Side-chain swaps in a nanobody modelled against a Colwellia DUF5335 family protein

The target was a DUF5335 family protein, or possibly one domain of it, from an unclassified Colwellia.

Target sequence: MTKYEIEPFNWQYLLNQLSIELENKTIHVEIIGESIGDLFKARDMTLIELIYDNKKDTVKIVCDHLVHLIKSPLTISFQQDQGVMNAIEILDDNVKKNVVKFKDPFLVPRP

Starting nanobody, numbered sequentially along the chain: QVQLVESGGGLVQPRGSLRLSCAASGFTSGILKMSWYRQAPGKEREMVSTIDTRNGETNYSDSVKGRFTISRDNAKNTVYLHMNSLKPEDTAVYYCNALSFQGSPWGQGTQVTVSS

Predicted structure:
């Protein structure tokens, strides 16, 4: 399993591209506190939009039954296993991990 | 391994022309965007030009618009930067960058020097 931590200047472009690839796909959202464990889980959501707004410094995750805003993210990472992207991890300024898991892992085109 | 190899740099007189090449190997189908950046001594690295691999859309920094042209050879996974009307302020190391969901590797850079 590999983790690609995205440079901040690429956040908007890569999330916009990923949002296009994942439009209407099923995702799960988890919020994990470092000291208090699982804070929130939403399963089987349909992704509508995933963006980073660089002017507001905010990640927006829009699903059919959830709108989640992550202000002032510290890191954004793609998680992959052998060329298959299965999750995005966004660490917020309260040191909570906001994990978006893909039900059907996205096959990243090979080099 | 993804690798990018820049070539074509050199010493050129003002108002001259130069063509840079960036050959990509190790991944050919996952690249979303290819870019040229440059870094002059004592300055931050800056974007010069980009090309979207899916739709061919190009972008240029204001400092090079009308003088530089980015193009891509899809068959060879090679990106070119055609530089015309070169000025001393274009002197820099030029870097190629390829952006994918798996990473954003850089080439080693190629030196362009425009004599004053």
């Amino acid at each position: 399993m590999t983790k690609y931590e995205i440079e901040p200047f690429n956040w908007q472009y890569l999330l916009n591209q990923l949002s296009i690839e994942l439009e209407n796909k099923t995702i799960h959202v988890e919020i994990i506190g470092e000291s208090i464990g699982d804070l929130f889980k939403a399963r089987d959501m349909t992704l509508i939009e995933l963006i980073y707004d660089n002017k507001k410094d905010t990640v927006k995750i829009v699903c059919d039954h959830l709108v989640h805003l992550i202000k002032s993210p510290l890191t954004i990472s793609f998680q992959q296993d052998q060329g298959v992207m299965n999750a995005i991890e966004i660490l917020d300024d309260n040191v909570k991990k906001n994990v978006v898991k893909f039900k059907d892992p996205f096959l990243v085109p090979r080099p | 391994q993804v690798q990018l190899v820049e070539s074509g740099g050199g010493l050129v007189q003002p108002r001259g022309s130069l063509r840079l090449s960036c050959a990509a190997s190790g991944f050919t189908s996952g690249i979303l965007k290819m870019s040229w950046y440059r870094q002059a001594p004592g300055k931050e690295r800056e974007m010069v030009s980009t090309i979207d691999t899916r739709n061919g859309e190009t972008n240029y920094s204001d400092s090079v618009k009308g003088r530089f042209t980015i193009s891509r050879d899809n068959a060879k996974n090679t990106v070119y930067l055609h530089m015309n009307s070169l000025k001393p302020e274009d002197t820099a190391v030029y870097y190629c960058n390829a952006l994918s969901f798996q990473g954003s590797p850089w080439g080693q850079g190629t030196q362009v020097t425009v004599s004053s």

All structures and binding effects were computed with a model, and none was measured.

Round one placed alanine at the binder's Leu32 in CDR1 and arginine at Ser100 in CDR3. Computed binding went down sharply. No reliable complex emerged, leaving the cause uncertain. Leu32 had rested against the target's helical Tyr13 and Gln17, which alanine may have been too short to reach, while arginine brought bulk and charge near target Leu14.

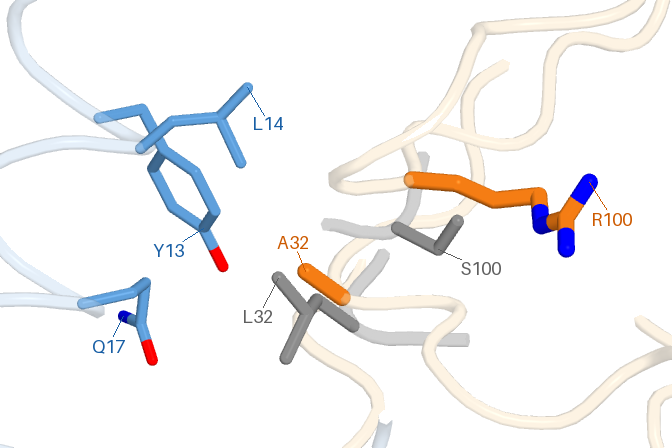
Alanine for Leu32 and arginine for Ser100 near target Tyr13, Leu14 and Gln17, with old side chains gray, new ones orange and target residues blue. Throughout, dashed lines are the polar contacts of just the one model drawn; the text goes by what most predictions agree on, which may be fewer bonds.

With asparagine in place of Leu99 and methionine in place of Ser104, both in CDR3, predicted binding was greatly reduced. Leucine had covered target Asn10, Tyr13 and Leu14, whereas serine had only grazed Tyr4 and Asn10. The model could not place this variant dependably, and either swap could have been responsible.

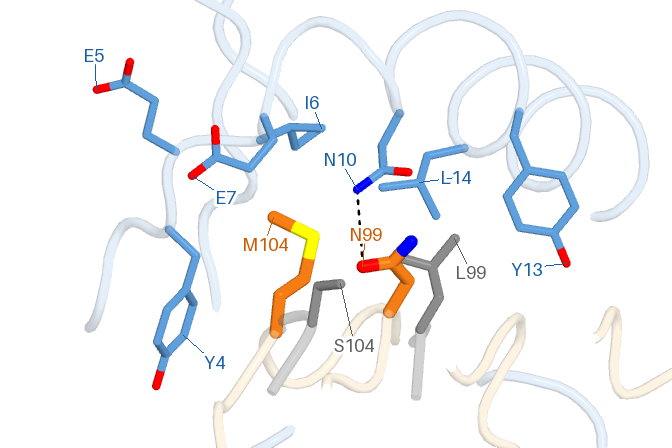
Asparagine for Leu99 and methionine for Ser104 near target Tyr4, Glu7, Asn10, Tyr13 and Leu14.

Serine in place of Gly30 and leucine in place of Lys33, both in CDR1, left predicted binding essentially unchanged. Serine met target Pro109, and leucine lay against Tyr13 as lysine had, suggesting that this contact needed no positive charge. The starting nanobody remained the working design.

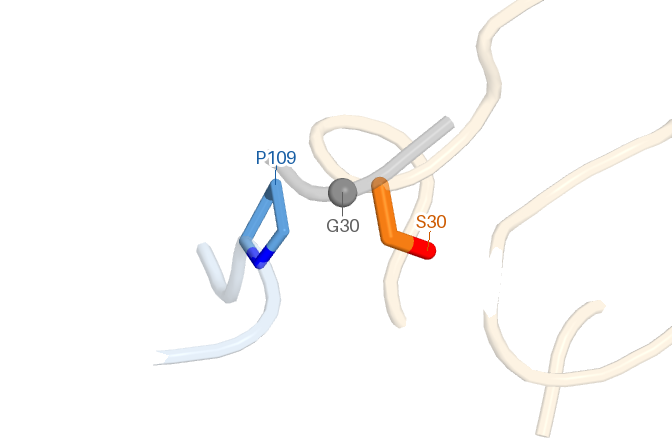
Serine for Gly30 beside target Pro109.

Round four tried threonine in place of Leu32 and isoleucine in place of Lys33, and was far inferior by the score. Both original residues had touched target Tyr13. Their replacements branch next to the backbone and may have fitted the helix poorly, although no trustworthy pose was available to show this.

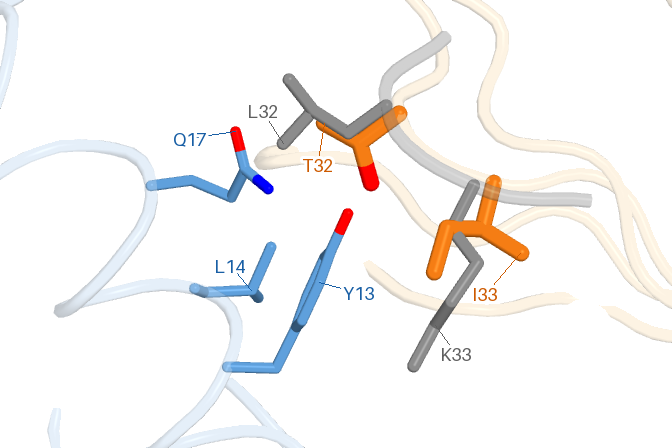
Threonine for Leu32 and isoleucine for Lys33 near target Tyr13, Leu14 and Gln17.

When methionine replaced both Ser29 in CDR1 and Phe101 in CDR3, computed binding went down. The phenylalanine had occupied a largely hydrophobic patch comprising target Leu14, Gln17, Leu18, Glu21, Phe78, Met85 and Val108, with a backbone hydrogen bond to Gln80. Methionine retained only Gln17, Leu18, Phe78 and Met85. The binder's Met29 reached target Gln80 and Val108, but apparently did not compensate for the missing ring.

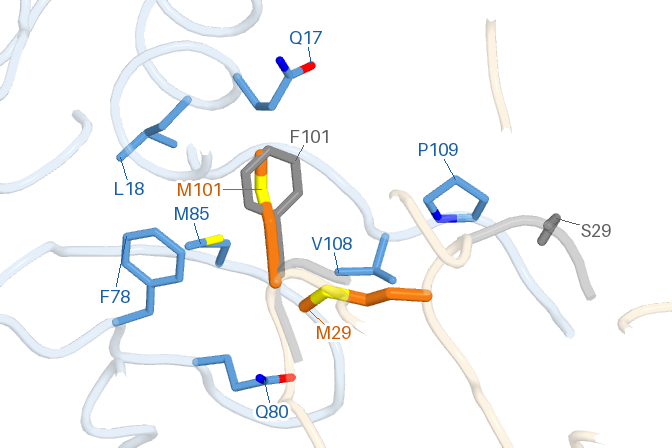
Methionine for Phe101 and Ser29 near target Gln17, Leu18, Phe78, Gln80, Met85 and Val108.

Round six put serine in place of both Asp52 in CDR2 and Leu99, with little change in predicted binding. Ser52 made no lasting contact. Ser99 gave up target Leu14 but kept Tyr13 and hydrogen-bonded to Asn10. The binder also gained contact with target Phe9 while its Arg54 lost a hydrogen bond to Gln17, so gains and losses may have balanced. Neither swap was kept.

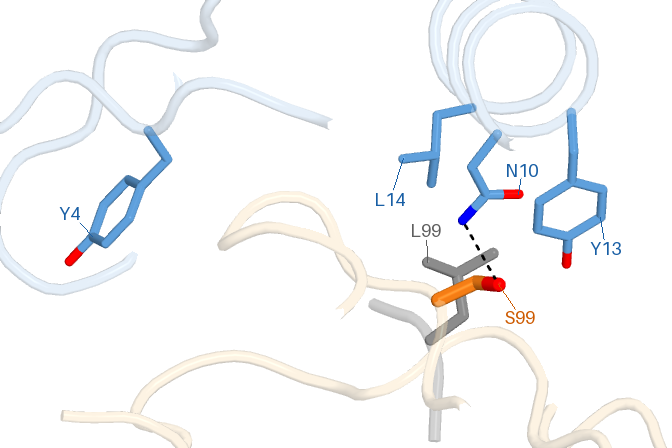
Serine for Leu99 near target Tyr4, Asn10, Tyr13 and Leu14.

Alanine in place of Thr28 in CDR1, with arginine in place of Leu99, reduced predicted binding severely. No credible complex was obtained. Since threonine had made no steady contact, the likelier cause was the long, charged arginine, introduced where leucine had fitted against target Tyr13 and Leu14.

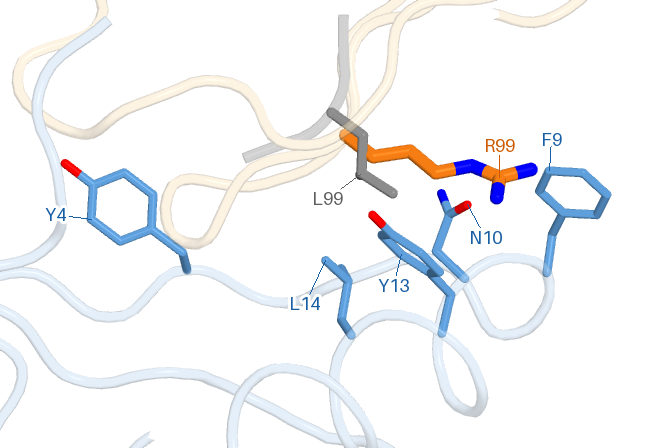
Arginine for Leu99 near target Phe9, Asn10, Tyr13 and Leu14.

In round eight, phenylalanine replaced Leu32 and serine replaced Asp52. Computed binding fell steeply, and the pose became uncertain. Ser52 had been tolerated in round six, which pointed to the phenylalanine, perhaps too broad for leucine's place beside target Tyr13 and Gln17.

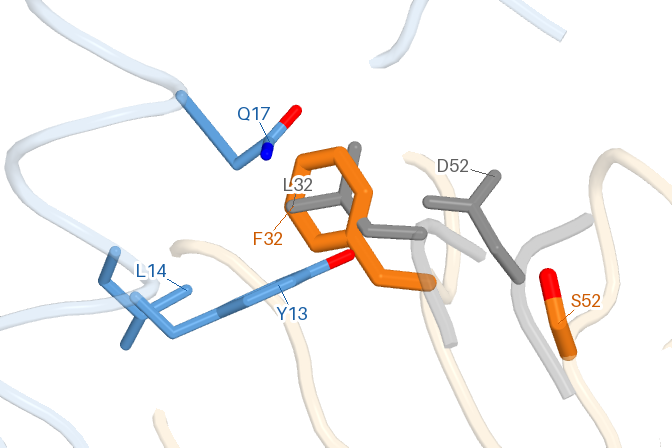
Phenylalanine for Leu32 and serine for Asp52 near target Tyr13, Leu14 and Gln17.

Isoleucine in place of Phe101 and tyrosine in place of Gln102 gave a design far inferior by the score. Glutamine had touched target Gln80 and Val108, and the new contacts could not be modelled reliably. Isoleucine, although hydrophobic, probably could not span the patch that phenylalanine had covered.

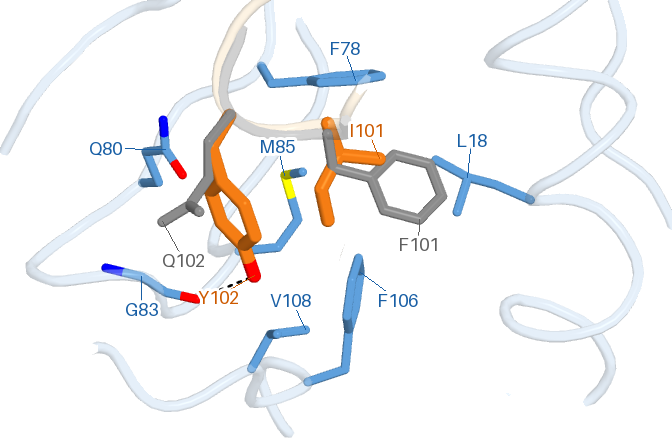
Isoleucine for Phe101 and tyrosine for Gln102 near target Leu18, Phe78, Gln80, Met85 and Val108.

Round ten combined tryptophan in place of Phe27 in CDR1 with tyrosine in place of Gln102, and predicted binding improved. Phe27 had made no steady contact, whereas tryptophan lay along the target's terminal Pro109, Arg110 and Pro111. Tyrosine kept Gln80 and Val108 and added Met85. Both rings plausibly buried more surface, although the binder's Phe101 lost its hydrogen bond. This became the working design, and its acceptance of tyrosine implicated isoleucine in round nine.

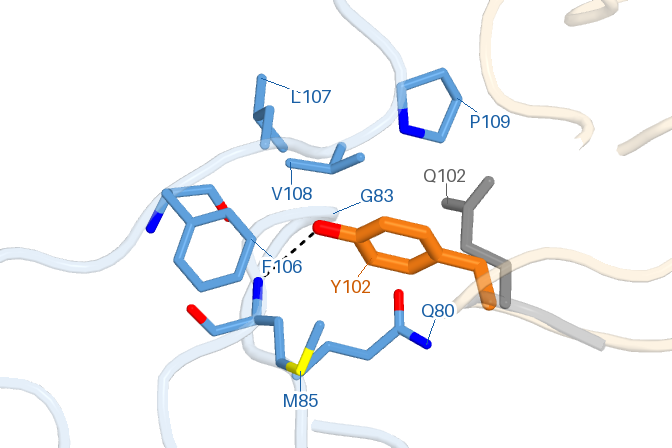
Tyrosine for Gln102 near target Gln80, Met85, Val108 and Pro109.

Computed binding went down heavily with leucine in place of Phe101 and valine in place of Tyr102. Leucine touched only target Phe78 and Phe106, losing the helix altogether, and valine no longer reached Met85. The smaller side chains seemed to leave the hydrophobic patch underfilled.

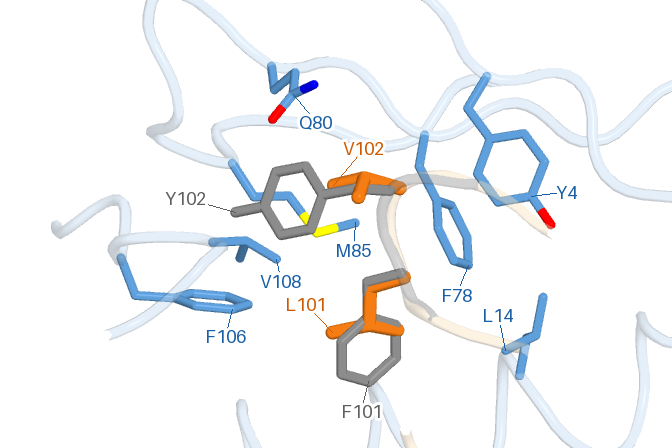
Leucine for Phe101 and valine for Tyr102 near target Leu14, Phe78, Gln80, Met85 and Phe106.

Round twelve, with tryptophan in place of Phe101 and aspartate in place of Ser104, was superior by the score. The larger ring covered the same patch apart from target Glu21 and added Phe106, and the backbone hydrogen bond to Gln80 returned. Where serine had hardly engaged, aspartate met target Ile6 and Glu7 and hydrogen-bonded to Asn10 and the Glu7 backbone, despite the nearby like charge. Either swap could have supplied the gain, and both entered the working design.

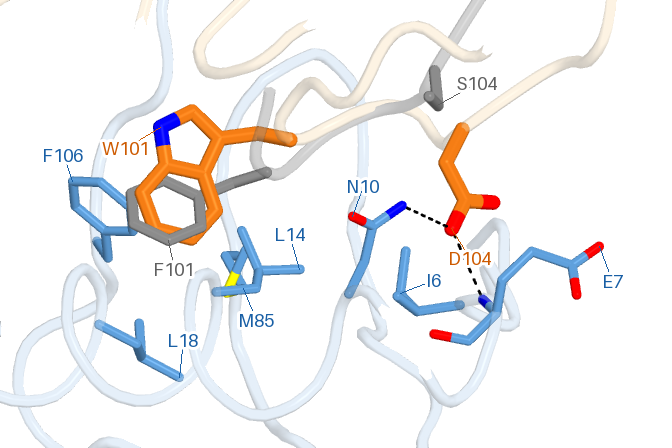
Tryptophan for Phe101 and aspartate for Ser104 near target Ile6, Glu7, Asn10, Leu18, Met85 and Phe106.

Valine in place of both Leu32 and Trp101 greatly reduced predicted binding. No dependable pose remained, but shortening both side chains presumably weakened leucine's contact with target Tyr13 and vacated much of the patch filled by tryptophan.

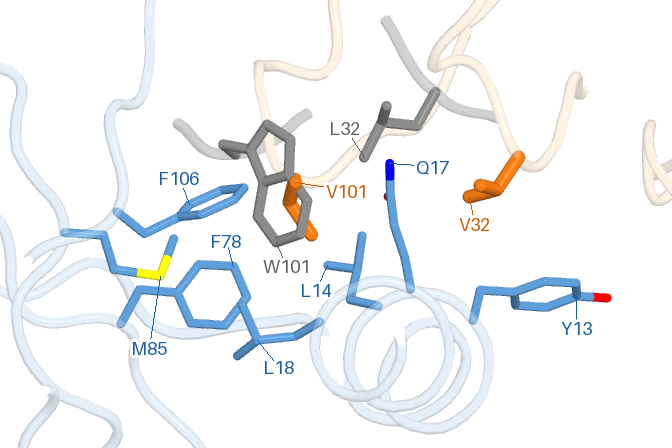
Valine for Trp101 and Leu32 near target Tyr13, Gln17, Leu18, Phe78, Met85 and Phe106.

With isoleucine in place of Trp27 and proline in place of Leu99, computed binding went up. Isoleucine kept only target Pro111, and the hydrogen bond to the Arg110 backbone now came from the binder's Ser29. Proline lost target Ile6 but held Asn10, Tyr13 and Leu14, and the binder's Leu32 regained Gln17. With several hydrogen bonds lost elsewhere, the contacts did not readily explain the gain, although proline may have stiffened CDR3 in a suitable shape. Both swaps were carried forward.

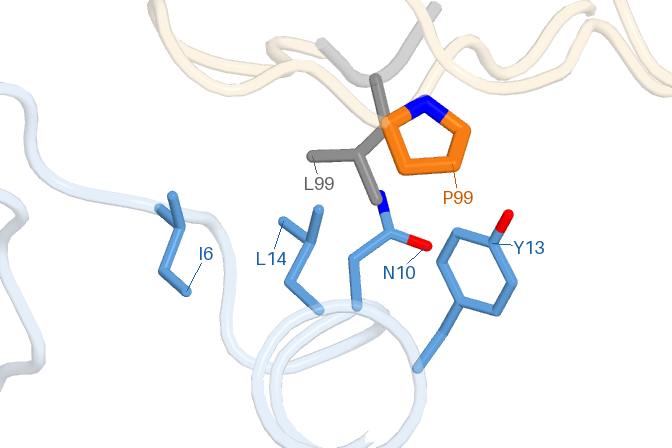
Proline for Leu99 near target Ile6, Asn10, Tyr13 and Leu14.

Round fifteen introduced leucine in place of Lys33 and tryptophan in place of Asp52. Predicted binding was much reduced, and the complex could not be placed with confidence. Leucine had been tolerated against target Tyr13 in round three, so suspicion fell on tryptophan, a bulky addition where aspartate had made no steady contact.

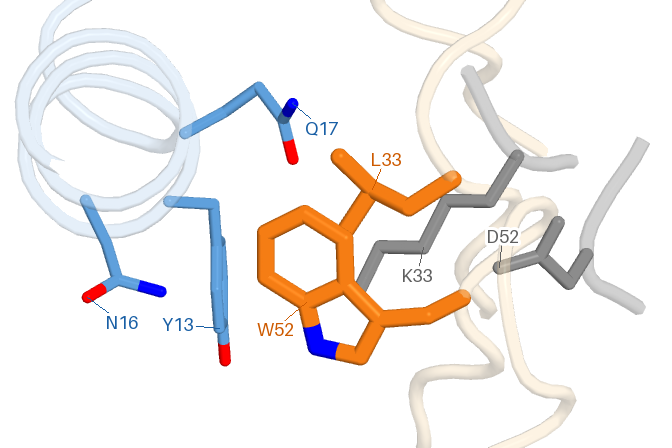
Leucine for Lys33 and tryptophan for Asp52 near target Tyr13, Asn16 and Gln17.

Predicted binding was about the same with methionine in place of Leu32 and valine in place of Pro99. Methionine held target Tyr13 but not Gln17, and valine reproduced proline's contacts. A flexible hydrophobic chain and a compact one thus seemed adequate at their respective sites, but the working design stayed as it was.

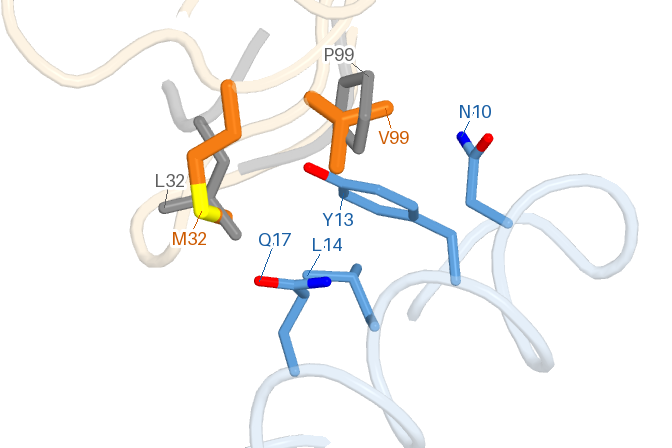
Valine for Pro99 and methionine for Leu32 near target Asn10, Tyr13, Leu14 and Gln17.

Phenylalanine in place of Ile27 and threonine in place of Ser100 sent computed binding sharply down. The ring extended contact from target Pro111 to Pro109 and Arg110, while threonine, like serine, merely brushed Leu14. Elsewhere, the binder's Ser29 lost its hydrogen bond, Leu32 lost target Gln17, and Asp104 sat close to the like-charged target Glu7. These shifts may have contributed, but did not clearly account for so large a loss.

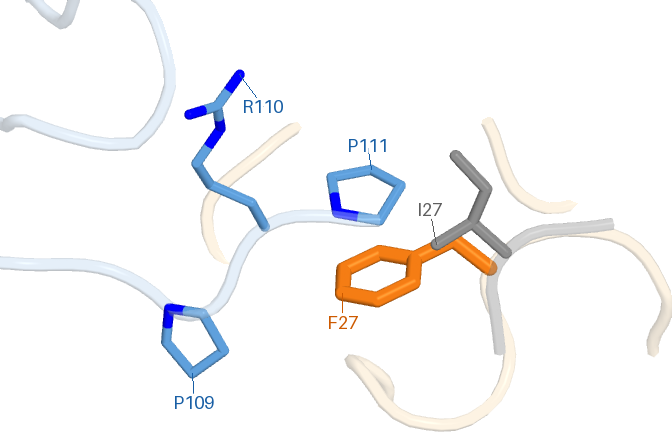
Phenylalanine for Ile27 near target Pro109, Arg110 and Pro111, with the old binder overlaid on the new pose.

Round eighteen paired phenylalanine in place of Ile27 with tryptophan in place of Asp52, and was far inferior by the score. Without a reliable pose, the fate of isoleucine's contact with target Pro111 was unknown. Each swap had already appeared in a poorly scoring pair, so neither could be singled out.

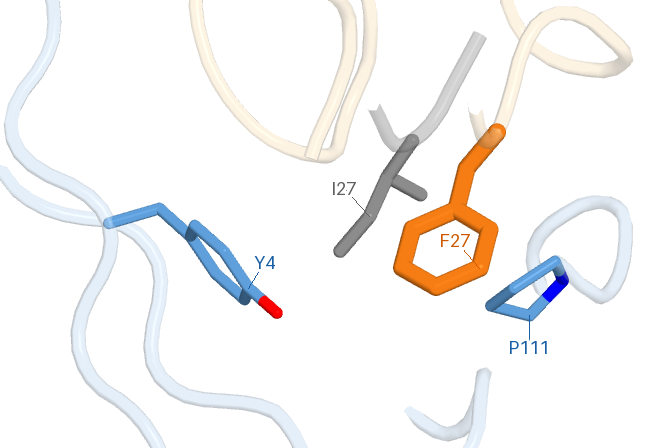
Phenylalanine for Ile27 near target Tyr4 and Pro111.

The best design came from round fourteen and carried Ile27, Pro99, Trp101, Tyr102 and Asp104. Its interface was modelled with confidence, and its predicted binding was greatly improved over the start.

Final sequence: QVQLVESGGGLVQPRGSLRLSCAASGITSGILKMSWYRQAPGKEREMVSTIDTRNGETNYSDSVKGRFTISRDNAKNTVYLHMNSLKPEDTAVYYCNAPSWYGDPWGQGTQVTVSS

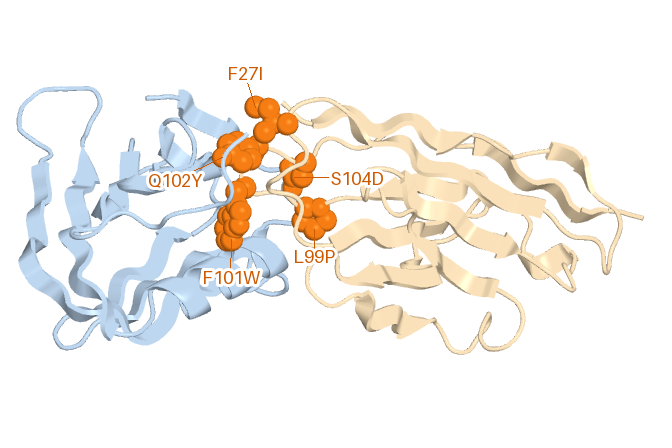
The final complex, with the target pale blue, the binder pale orange and side chains differing from the start as orange spheres.

Although every swap was tested as part of a pair, the predictions most consistently favored a large aromatic at binder position 101, over target Leu18, Phe78, Met85, Phe106 and Val108. Beside it, they favored tyrosine at 102 against target Gln80 and Val108, and aspartate at 104 for hydrogen bonds to Asn10 and the Glu7 backbone. Around target Tyr13, leucine or methionine suited binder position 32, and proline or valine suited 99, where leucine and serine were also tolerated. Isoleucine at 27 and serine at 29 held the target's tail, while the binder's Arg54 hydrogen-bonded to Gln17 and its framework Tyr37 and Trp106 met Phe9.

The predictions argued against nonaromatic side chains at binder position 101, short or aromatic ones at 32, and tryptophan at 52. More tentatively, they disfavored arginine or asparagine at 99, enlarging Ser100, and restoring phenylalanine at 27.